# Redesigning a nanobody against an N-acetyltransferase domain

The target is an N-acetyltransferase domain-containing protein from a marine sediment metagenome.

Target sequence: MRPTKTIYRFLEDKDRDQITKLWNATDIPKFPTSYPEIVAERDGEIIGFLAIHHNQECVLVEPMLCQGRATYWGLWHALEAIFKSIGVTNYSFRLEPHRVAHERLANSRVKKGELRSLGYYKGYMWYERAVA

Starting nanobody binder, numbered sequentially along the chain: QVQLVESGGGLVQAGGTLKLSCAASGSTSGILVMAWYRQAPGKQRELVASILGKSNTTYADSVKGRFTISKDNAENTLYLRMNSLKPEDTAVYYCKAFTFADFREYNYWGQGTQVTVSS

This is the structural model for those sequences.
């Protein structure tokens, strides 16, 4: 039996309809200002995505939608592998206040020493991560 | 699988310009990062420049302002334009592509192209 692979790749124009459909099926009222850059694909279907918004001050890293916990962690591992590949050893990110489940996961990771909480700033909860 | 073939290396005088190319083929849709590395004799291979996606670039401090990484997505070709070349830029330059699937990291390397900068 050949296992089905989840491939993490950059967004292509063909993905836009699936992303819109997946977002519209959620109760989240506002599409984020950052459009997805990385998608998780399995069997030709988009099963998760996240955006990277990199500027001089921050990296906005938010799994925007994931089908299951495995895809959630796959997106984060892909992101950190990307950072390792380009020589980034430390980054910060923030969570939108409406993403309660993501905040709980981040705070659990702070308790485990995987993240450092930077606190609340300009309407967001901020965290710091060292990439090994 | 991804295959990478570099070209454009050669001998150039200090202060000169050179443009490296790296043609990618195979399963190129999964490429997340492309980068140029270099290795001088007796030294460790080091990152020179990288491009994430279409236009998100990073550079080693030693090449900032002199080197430009770019990518032609239609032809899956990575470029490195090297201006104001110095003898310390002499090295074998390698193209790298990075993919990620099922929690596994895959790094693909080209064969390298020699750049020699004479004073």
């Amino acid at each position: 039996m050949r296992p089905t692979k989840t491939i993490y790749r950059f967004l292509e124009d063909k993905d836009r309809d699936q992303i819109t459909k997946l977002w519209n099926a959620t109760d989240i009222p506002k599409f984020p200002t950052s459009y997805p850059e990385i998608v998780a694909e399995r069997d030709g279907e988009i099963i998760g995505f996240l955006a990277i918004h990199h500027n001089q001050e921050c990296v906005l890293v938010e799994p925007m939608l994931c089908q299951g916990r495995a895809t959630y962690w796959g997106l984060w591992h892909a992101l950190e592998a990307i950072f390792k590949s380009i020589g980034v050893t430390n980054y910060s990110f923030r969570l939108e206040p409406h993403r309660v489940a993501h905040e709980r996961l981040a705070n659990s990771r702070v308790k485990k020493g995987e993240l450092r909480s930077l606190g609340y700033y300009k309407g967001y909860m901020w965290y710091e991560r060292a990439v090994a | 699988q991804v295959q990478l073939v570099e070209s454009g290396g050669g001998l150039v005088q200090a202060g000169g310009t050179l443009k490296l190319s790296c043609a990618a083929s195979g399963s190129t849709s999964g490429i997340l990062v492309m980068a140029w590395y270099r290795q001088a004799p007796g030294k460790q291979r080091e990152l020179v420049a990288s491009i994430l996606g279409k236009s998100n670039t990073t550079y080693a401090d030693s090449v900032k302002g002199r080197f430009t990484i770019s990518k032609d997505n239609a032809e899956n070709t990575l470029y490195l334009r090297m201006n104001s070349l110095k003898p310390e830029d002499t090295a074998v330059y390698y193209c790298k592509a990075f993919t990620f699937a099922d929690f596994r990291e895959y790094n693909y390397w080209g064969q390298g192209t020699q750049v020699t900068v004479s004073s």

All structures and changes in binding described here are computed predictions, not measurements.

Step 1. The pair F103L and Y106E in the binder is expected to lower affinity for the target. Both positions lie in CDR3, where Phe103 rests against Trp73, Gly74 and His77 of a target helix and Tyr106 only grazes the target's Lys5. The variant cannot be placed reliably on the target. Leucine may cover the helix less well than a flat ring, but the new charge at 106 could also be responsible. The starting sequence remains the working design.

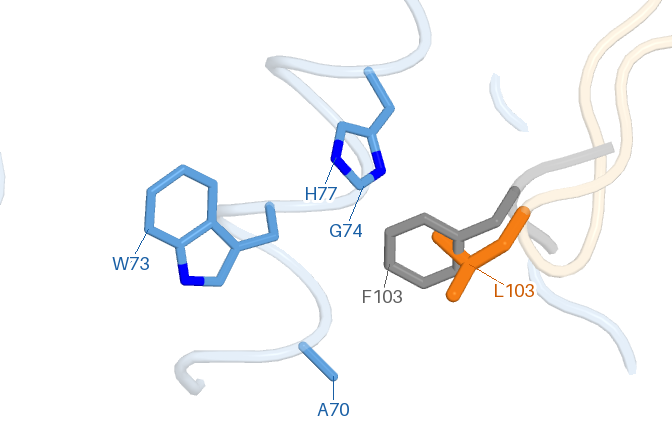
F103L beside target Ala70, Trp73, Gly74 and His77, with the old side chain in gray, the new one in orange and target residues in blue. These views use one predicted model apiece and draw its polar contacts as dashes; a bond that most other predictions lack is treated as absent in the text.

Step 2. For K96R with A101R, the computation gives weaker binding to the target. In the binder's CDR3, Lys96 lightly touches target Ser85, and Ala101 lies at the fringe of target Thr6, Ile7 and Tyr8. No dependable bound structure emerges. A long, charged arginine may be hard to fit where alanine sat so close to the target, though the two changes cannot be separated. Neither is kept.

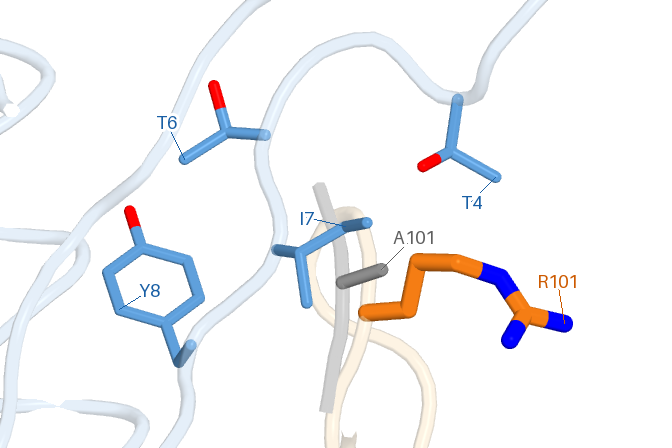
A101R with target Thr4, Thr6, Ile7 and Tyr8.

Step 3. Combining G30Y with F103M seems, in the model, to help binding. The binder's Gly30, in CDR1, only brushes target Tyr8 and Arg9, whereas Tyr30 lies against Ile7 and Arg9 on the same strand. Met103 retains the contacts that phenylalanine made with target Trp73, Gly74 and His77. The added surface at position 30 is a plausible source of the gain, although it is not tested alone. Both changes enter the working design.

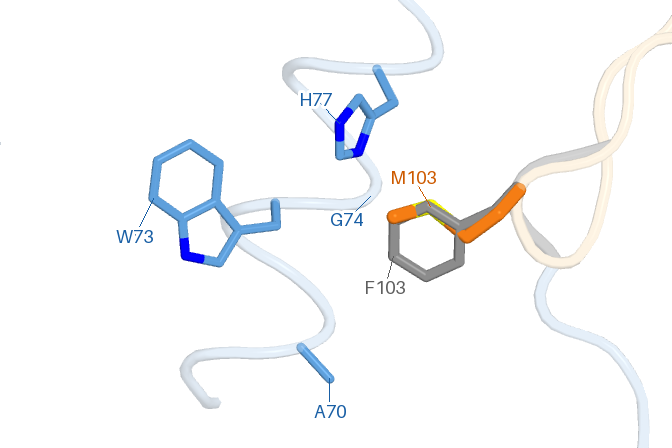
F103M with target Ala70, Trp73, Gly74 and His77.

Step 4. Following L32V and D102G, the complex shows greatly impaired predicted binding. The binder's Leu32, in CDR1, reaches both the target's strand, at Tyr8, Arg9 and Phe10, and its helix, at Ile82. Asp102 of CDR3 lies against target Lys5 and hydrogen-bonds to the backbone of Thr6. The variant has no trustworthy placement. Valine may be too short to span the strand and helix, while glycine removes a side chain and may loosen the loop. Both are discarded.

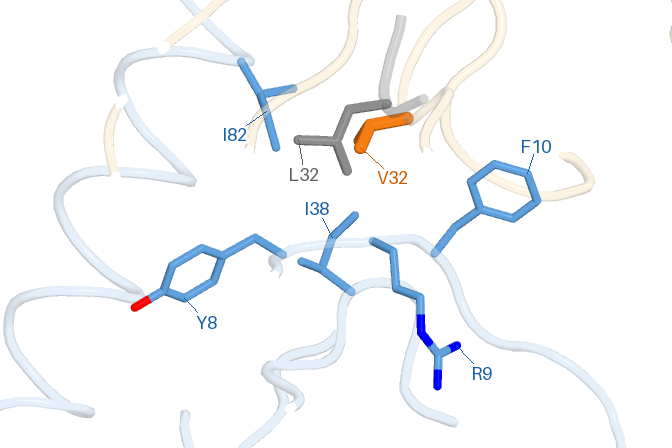
L32V with target Tyr8, Arg9, Phe10, Ile38 and Ile82.

Step 5. With L32F and F100L installed, the nanobody is predicted to be a much inferior binder. Its Phe100, in CDR3, forms a backbone hydrogen bond with target Tyr8 and lays its ring against Tyr8, His77, Ala78 and Ala81. Like Leu32, it therefore bridges strand and helix. The changes keep both positions hydrophobic, yet no convincing complex is found, which suggests that shape matters at one or both. The working design stands.

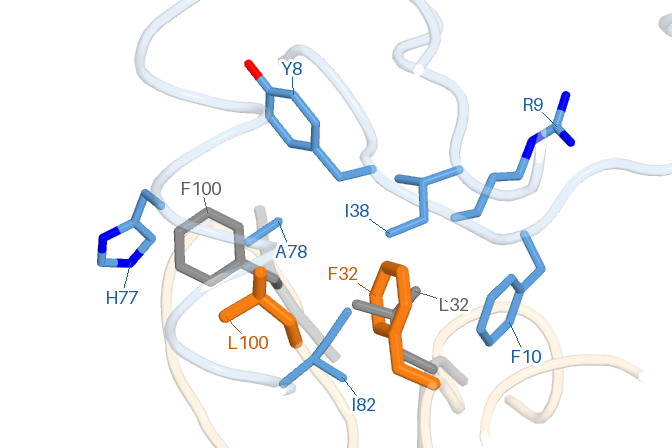
L32F and F100L with target Tyr8, Arg9, Phe10, Ile38, His77, Ala78 and Ile82.

Step 6. If F100Y and D102K are introduced, predicted affinity for the target will probably stay put. The binder's Tyr100 reproduces the phenylalanine contacts, including the backbone bond to target Tyr8. Lys102 gives up the aspartate's contact with target Lys5 and its side-chain bond to Thr6, but the backbone-to-backbone bond with Thr6 survives. Tolerance of a reversed charge suggests that the main chain matters more here than the side chain. With no clear gain, the pair is not adopted.

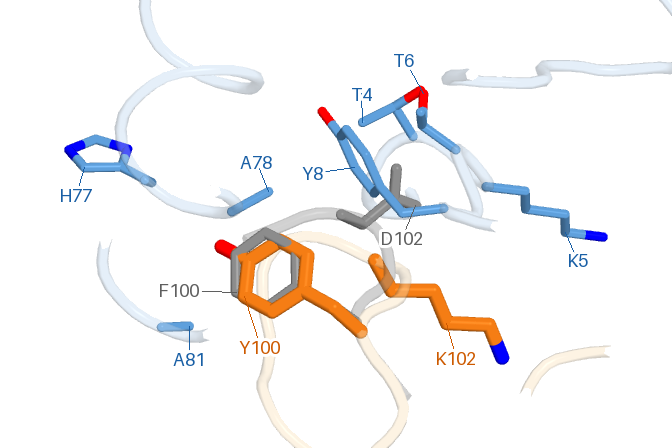
F100Y and D102K with target Thr4, Lys5, Thr6, Tyr8, His77, Ala78 and Ala81.

Step 7. Placing L32W and F100V in the binder is expected to lower affinity for the target sharply. The changes put a bulky indole where Leu32 fits between the target's strand and helix, and a small branched side chain in place of the Phe100 ring. The bound arrangement becomes too uncertain to read. Smaller and larger replacements for Leu32 have now all accompanied large losses, hinting at a closely fitted site, though each came with a second change. Neither change is retained.

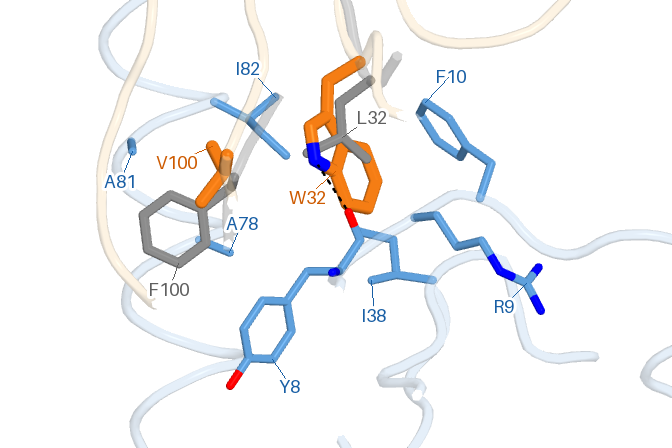
L32W and F100V with target Tyr8, Arg9, Phe10, Ile38, Ala78, Ala81 and Ile82.

Step 8. The computed result for F98I with F100M is weaker binding to the target. In CDR3, Phe98 sits on target Ala81 and Ile82, while Ile98 merely skims Ala81 and Ser85. Met100 preserves the backbone bond to target Tyr8 and most of the packing, trading Ala81 for Gly74. Elsewhere, binder Val33 shifts from target Ile86 to Ile82, Tyr30 loses target Arg9, and Asn56 loses a hydrogen bond to target His54. Isoleucine, which branches close to the backbone, may reach the helix poorly. The working design is unchanged.

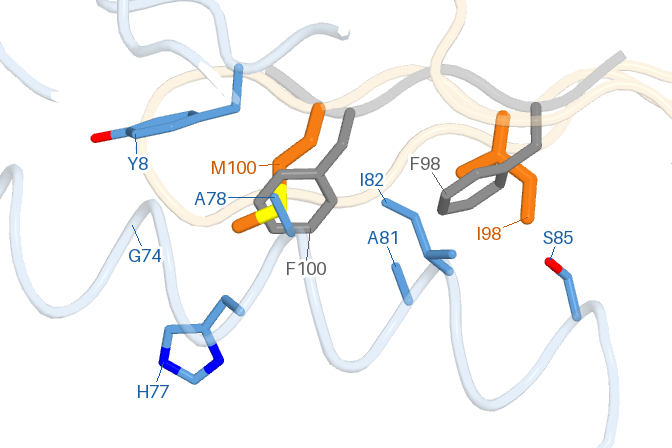
F98I and F100M with target Tyr8, Gly74, His77, Ala78, Ala81, Ile82 and Ser85.

Step 9. Y30D together with L52Q appears to hurt predicted binding severely. The first change removes the binder ring that covers target Ile7 and Arg9. The second, in CDR2, replaces a leucine that nestles against target Phe10 and Ile82. Both exchange largely nonpolar contact for polar groups, which are costly to bury without partners, and this may be why no reliable complex is obtained. Tyr30 and Leu52 stay.

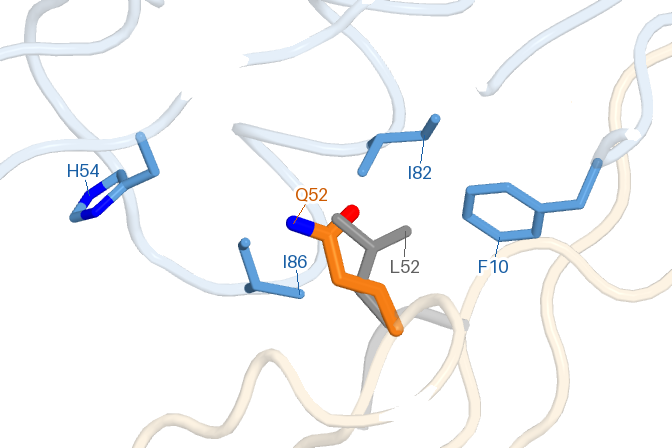
L52Q with target Phe10, His54, Ile82 and Ile86.

Step 10. After F100W and E105L, the modelled complex shows badly impaired binding. Tryptophan asks for more room than the binder's Phe100 occupies between target Tyr8 and the helix. Glu105, also in CDR3, touches target Ala81 and in the starting complex forms a salt bridge with Lys84, which leucine cannot do. Either change could contribute, and the variant yields no credible structure to distinguish them. Both are dropped.

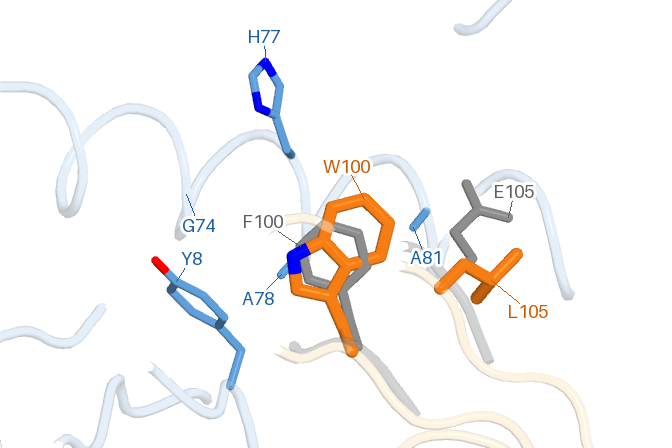
F100W and E105L with target Tyr8, Gly74, His77, Ala78 and Ala81.

Step 11. Carrying F100V and M103F, the nanobody is expected to prove a superior binder. Val100 keeps the backbone bond to target Tyr8 and packs against Tyr8 and Ala78, but no longer reaches His77 or Ala81. The restored Phe103 covers target Trp73, Gly74 and His77, and adds a hydrogen bond from its backbone to His77. Binder Leu32 loses its contact with target Tyr8, and Asn56 its bond to target His54. The contacts alone do not fully explain the gain, though a smaller residue at 100 may let the loop settle differently around His77. The result also points to Trp32 as the likelier problem in step 7. Both changes join the working design.

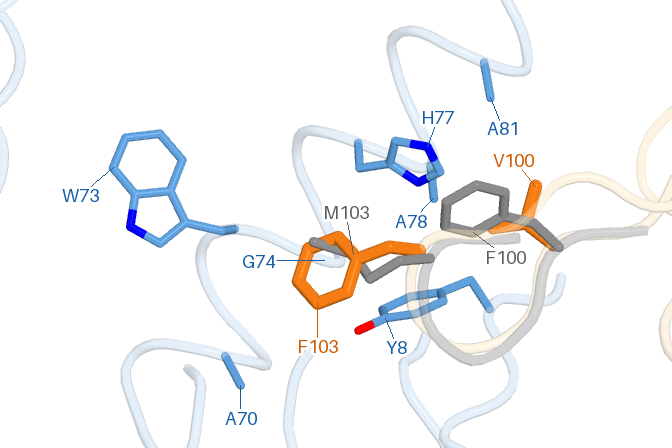
F100V and M103F with target Tyr8, Ala70, Trp73, Gly74, His77, Ala78 and Ala81.

Step 12. In the event of V100D with F103L, affinity for the target is predicted to decrease steeply. Aspartate brings a charge to the spot where the binder's Val100 meets target Tyr8 and Ala78, probably an unfavorable place to shed water. Leu103 again removes the ring from target Trp73, Gly74 and His77. As in step 1, which shares that change, the model finds no secure placement. Val100 and Phe103 remain.

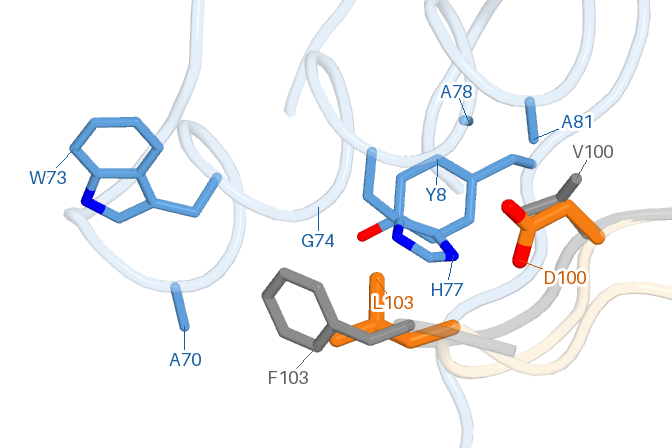
V100D and F103L with target Tyr8, Ala70, Trp73, Gly74, His77, Ala78 and Ala81.

Step 13. Making L52F and V100T in the binder is expected to lower affinity for the target. Phe52 keeps the leucine's contacts with target Phe10 and Ile82 and extends to Ile86, while binder Val33 gains contact with Ile82. Thr100, similar in shape to valine but polar, still touches target Tyr8 and Ala78, yet the backbone bond to Tyr8 disappears. That loss may outweigh the extra packing, although either change could cause it. The pair is set aside.

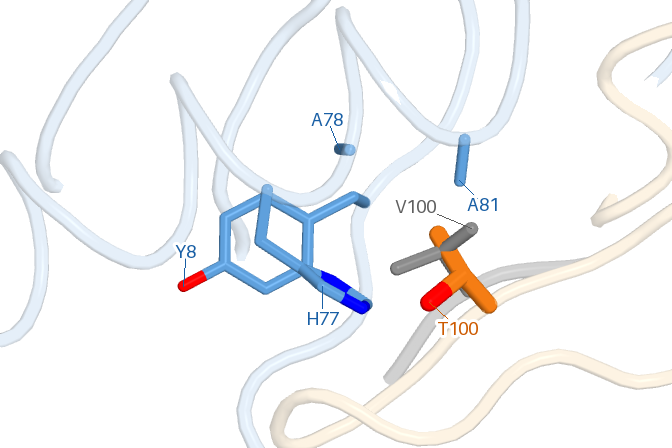
V100T with target Tyr8, His77, Ala78 and Ala81.

Step 14. For N56L with F98L, the calculation indicates tighter binding to the target. In CDR2, Asn56 now hardly touches target His54, whereas Leu56 packs against this loop residue. Leu98 gives up target Ser85 but holds Ala81 and Ile82, as isoleucine did not in step 8. Binder Val33 gains target Ile82 and Ser85, and Leu32 regains target Tyr8. The new contact at 56 and a closer seating of CDR1 may both contribute. Both changes are carried into the working design.

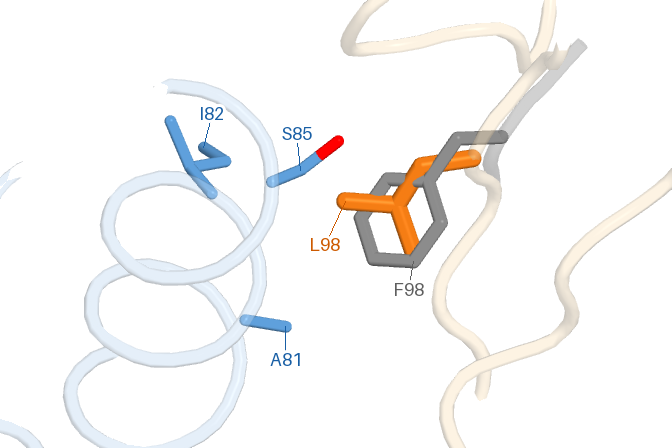
F98L with target Ala81, Ile82 and Ser85.

Step 15. The combination of T58N and V100Y seems to hurt modelled binding. In CDR2, Asn58 maintains the hydrogen bond that threonine makes to the backbone of target Ile86. Tyr100 keeps the backbone bond to target Tyr8 and adds packing on His77 and Ala81, and binder Ala101 gains target Ile7. However, binder Phe103 loses its backbone bond to His77. Tyrosine was tolerated beside Met103 in step 6, so its cost here may lie in displacing an arrangement that valine permits, although an effect of Asn58 is not excluded. Neither change is kept.

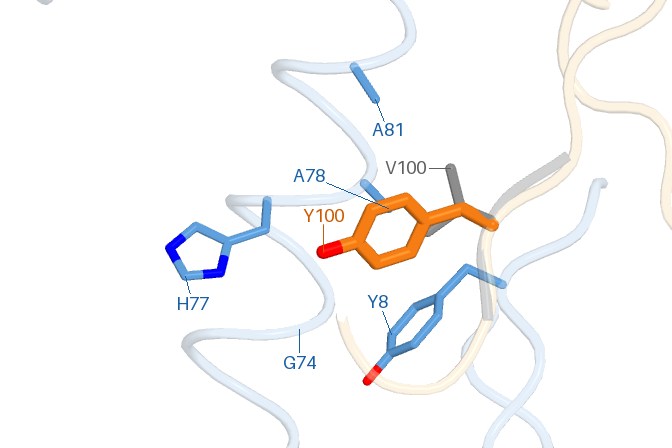
V100Y with target Tyr8, Gly74, His77, Ala78 and Ala81.

Step 16. Following L52R and L56E, the complex shows essentially unchanged predicted binding. The binder's Arg52 still lies against target Phe10 and exchanges the Ile82 contact for a salt bridge with target Glu37. Glu56 makes no lasting contact, so the packing on target His54 is gone. Binder Thr58 also loses its bond to target Ile86, and Phe103 its packing on target His77. The salt bridge may offset these losses, suggesting that position 52 accepts a polar group if it finds a partner. The working design keeps both leucines.

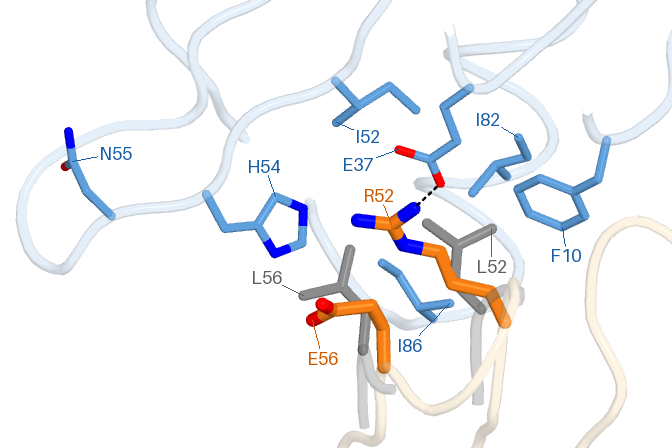
L52R and L56E with target Phe10, Glu37, Ile52, His54, Asn55, Ile82 and Ile86.

Step 17. With S29K and V100W in place, the nanobody is predicted to be a far inferior binder. Ser29 of CDR1 only grazes target Arg9 and Glu12, while Lys29 brings its positive charge close to that of target Lys14. Trp100 retains the backbone bond to target Tyr8 but packs on Ala81 in place of Ala78. Binder Val33 loses target Ser85, Leu98 loses target Ala81, and Phe103 loses its backbone bond to target His77. New contacts from binder Leu52 to target Ile86 and from binder Ser55 to target His54 evidently do not compensate. Charge repulsion and crowding along the helix are both plausible causes, and neither change is adopted.

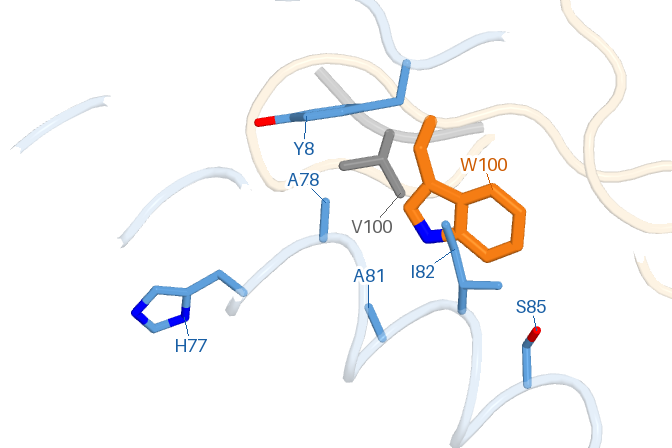
V100W with target Tyr8, His77, Ala78, Ala81, Ile82 and Ser85.

The best design overall is that of step 14, which differs from the start by G30Y, N56L, F98L and F100V. It is predicted to bind far better than the starting nanobody, with moderate confidence in the modelled interface.

Final sequence: QVQLVESGGGLVQAGGTLKLSCAASGSTSYILVMAWYRQAPGKQRELVASILGKSLTTYADSVKGRFTISKDNAENTLYLRMNSLKPEDTAVYYCKALTVADFREYNYWGQGTQVTVSS

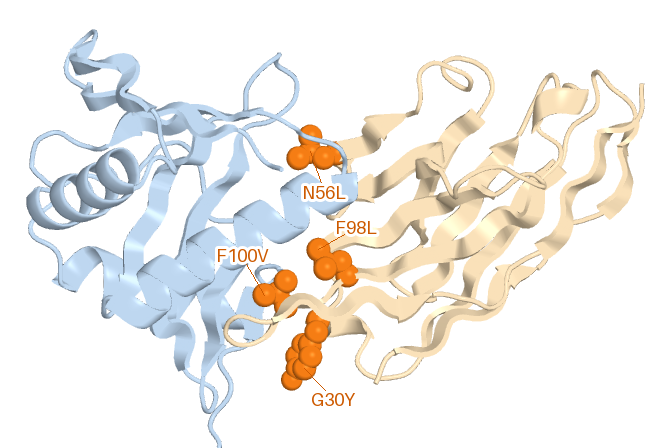
The whole final complex, with the target in pale blue, the binder in pale orange and the side chains that differ from the start as orange spheres.

Against this target, the predictions favor a binder that holds both the strand from Ile7 to Phe10 and the helix from Trp73 to Ile86, using closely fitted hydrophobic side chains. Along the strand, they favor tyrosine at binder position 30 and leucine at 32, with backbone hydrogen bonds from binder 100 and 102 to target Tyr8 and Thr6. Along the helix, they favor binder Val33 and Leu98 around target Ile82, and a compact valine at 100 paired with phenylalanine at 103. Binder Leu52 covers target Phe10 and Ile82, and Leu56 covers target His54, although arginine and glutamate together serve about as well. The final model also has polar links from binder Thr58, Lys96 and Glu105 to target Ile86, Ser85 and Lys84, respectively.

Because the changes come in pairs, the warnings attach less firmly to single residues. The predictions disfavor resizing binder Leu32, placing tryptophan, aspartate or threonine at 100, using isoleucine at 98 or leucine at 103, putting unpartnered polar groups on nonpolar patches, and bringing a positive charge near target Lys14. Throughout, they appear to reward side chains that preserve the backbone hydrogen bonds over those that simply touch more of the target.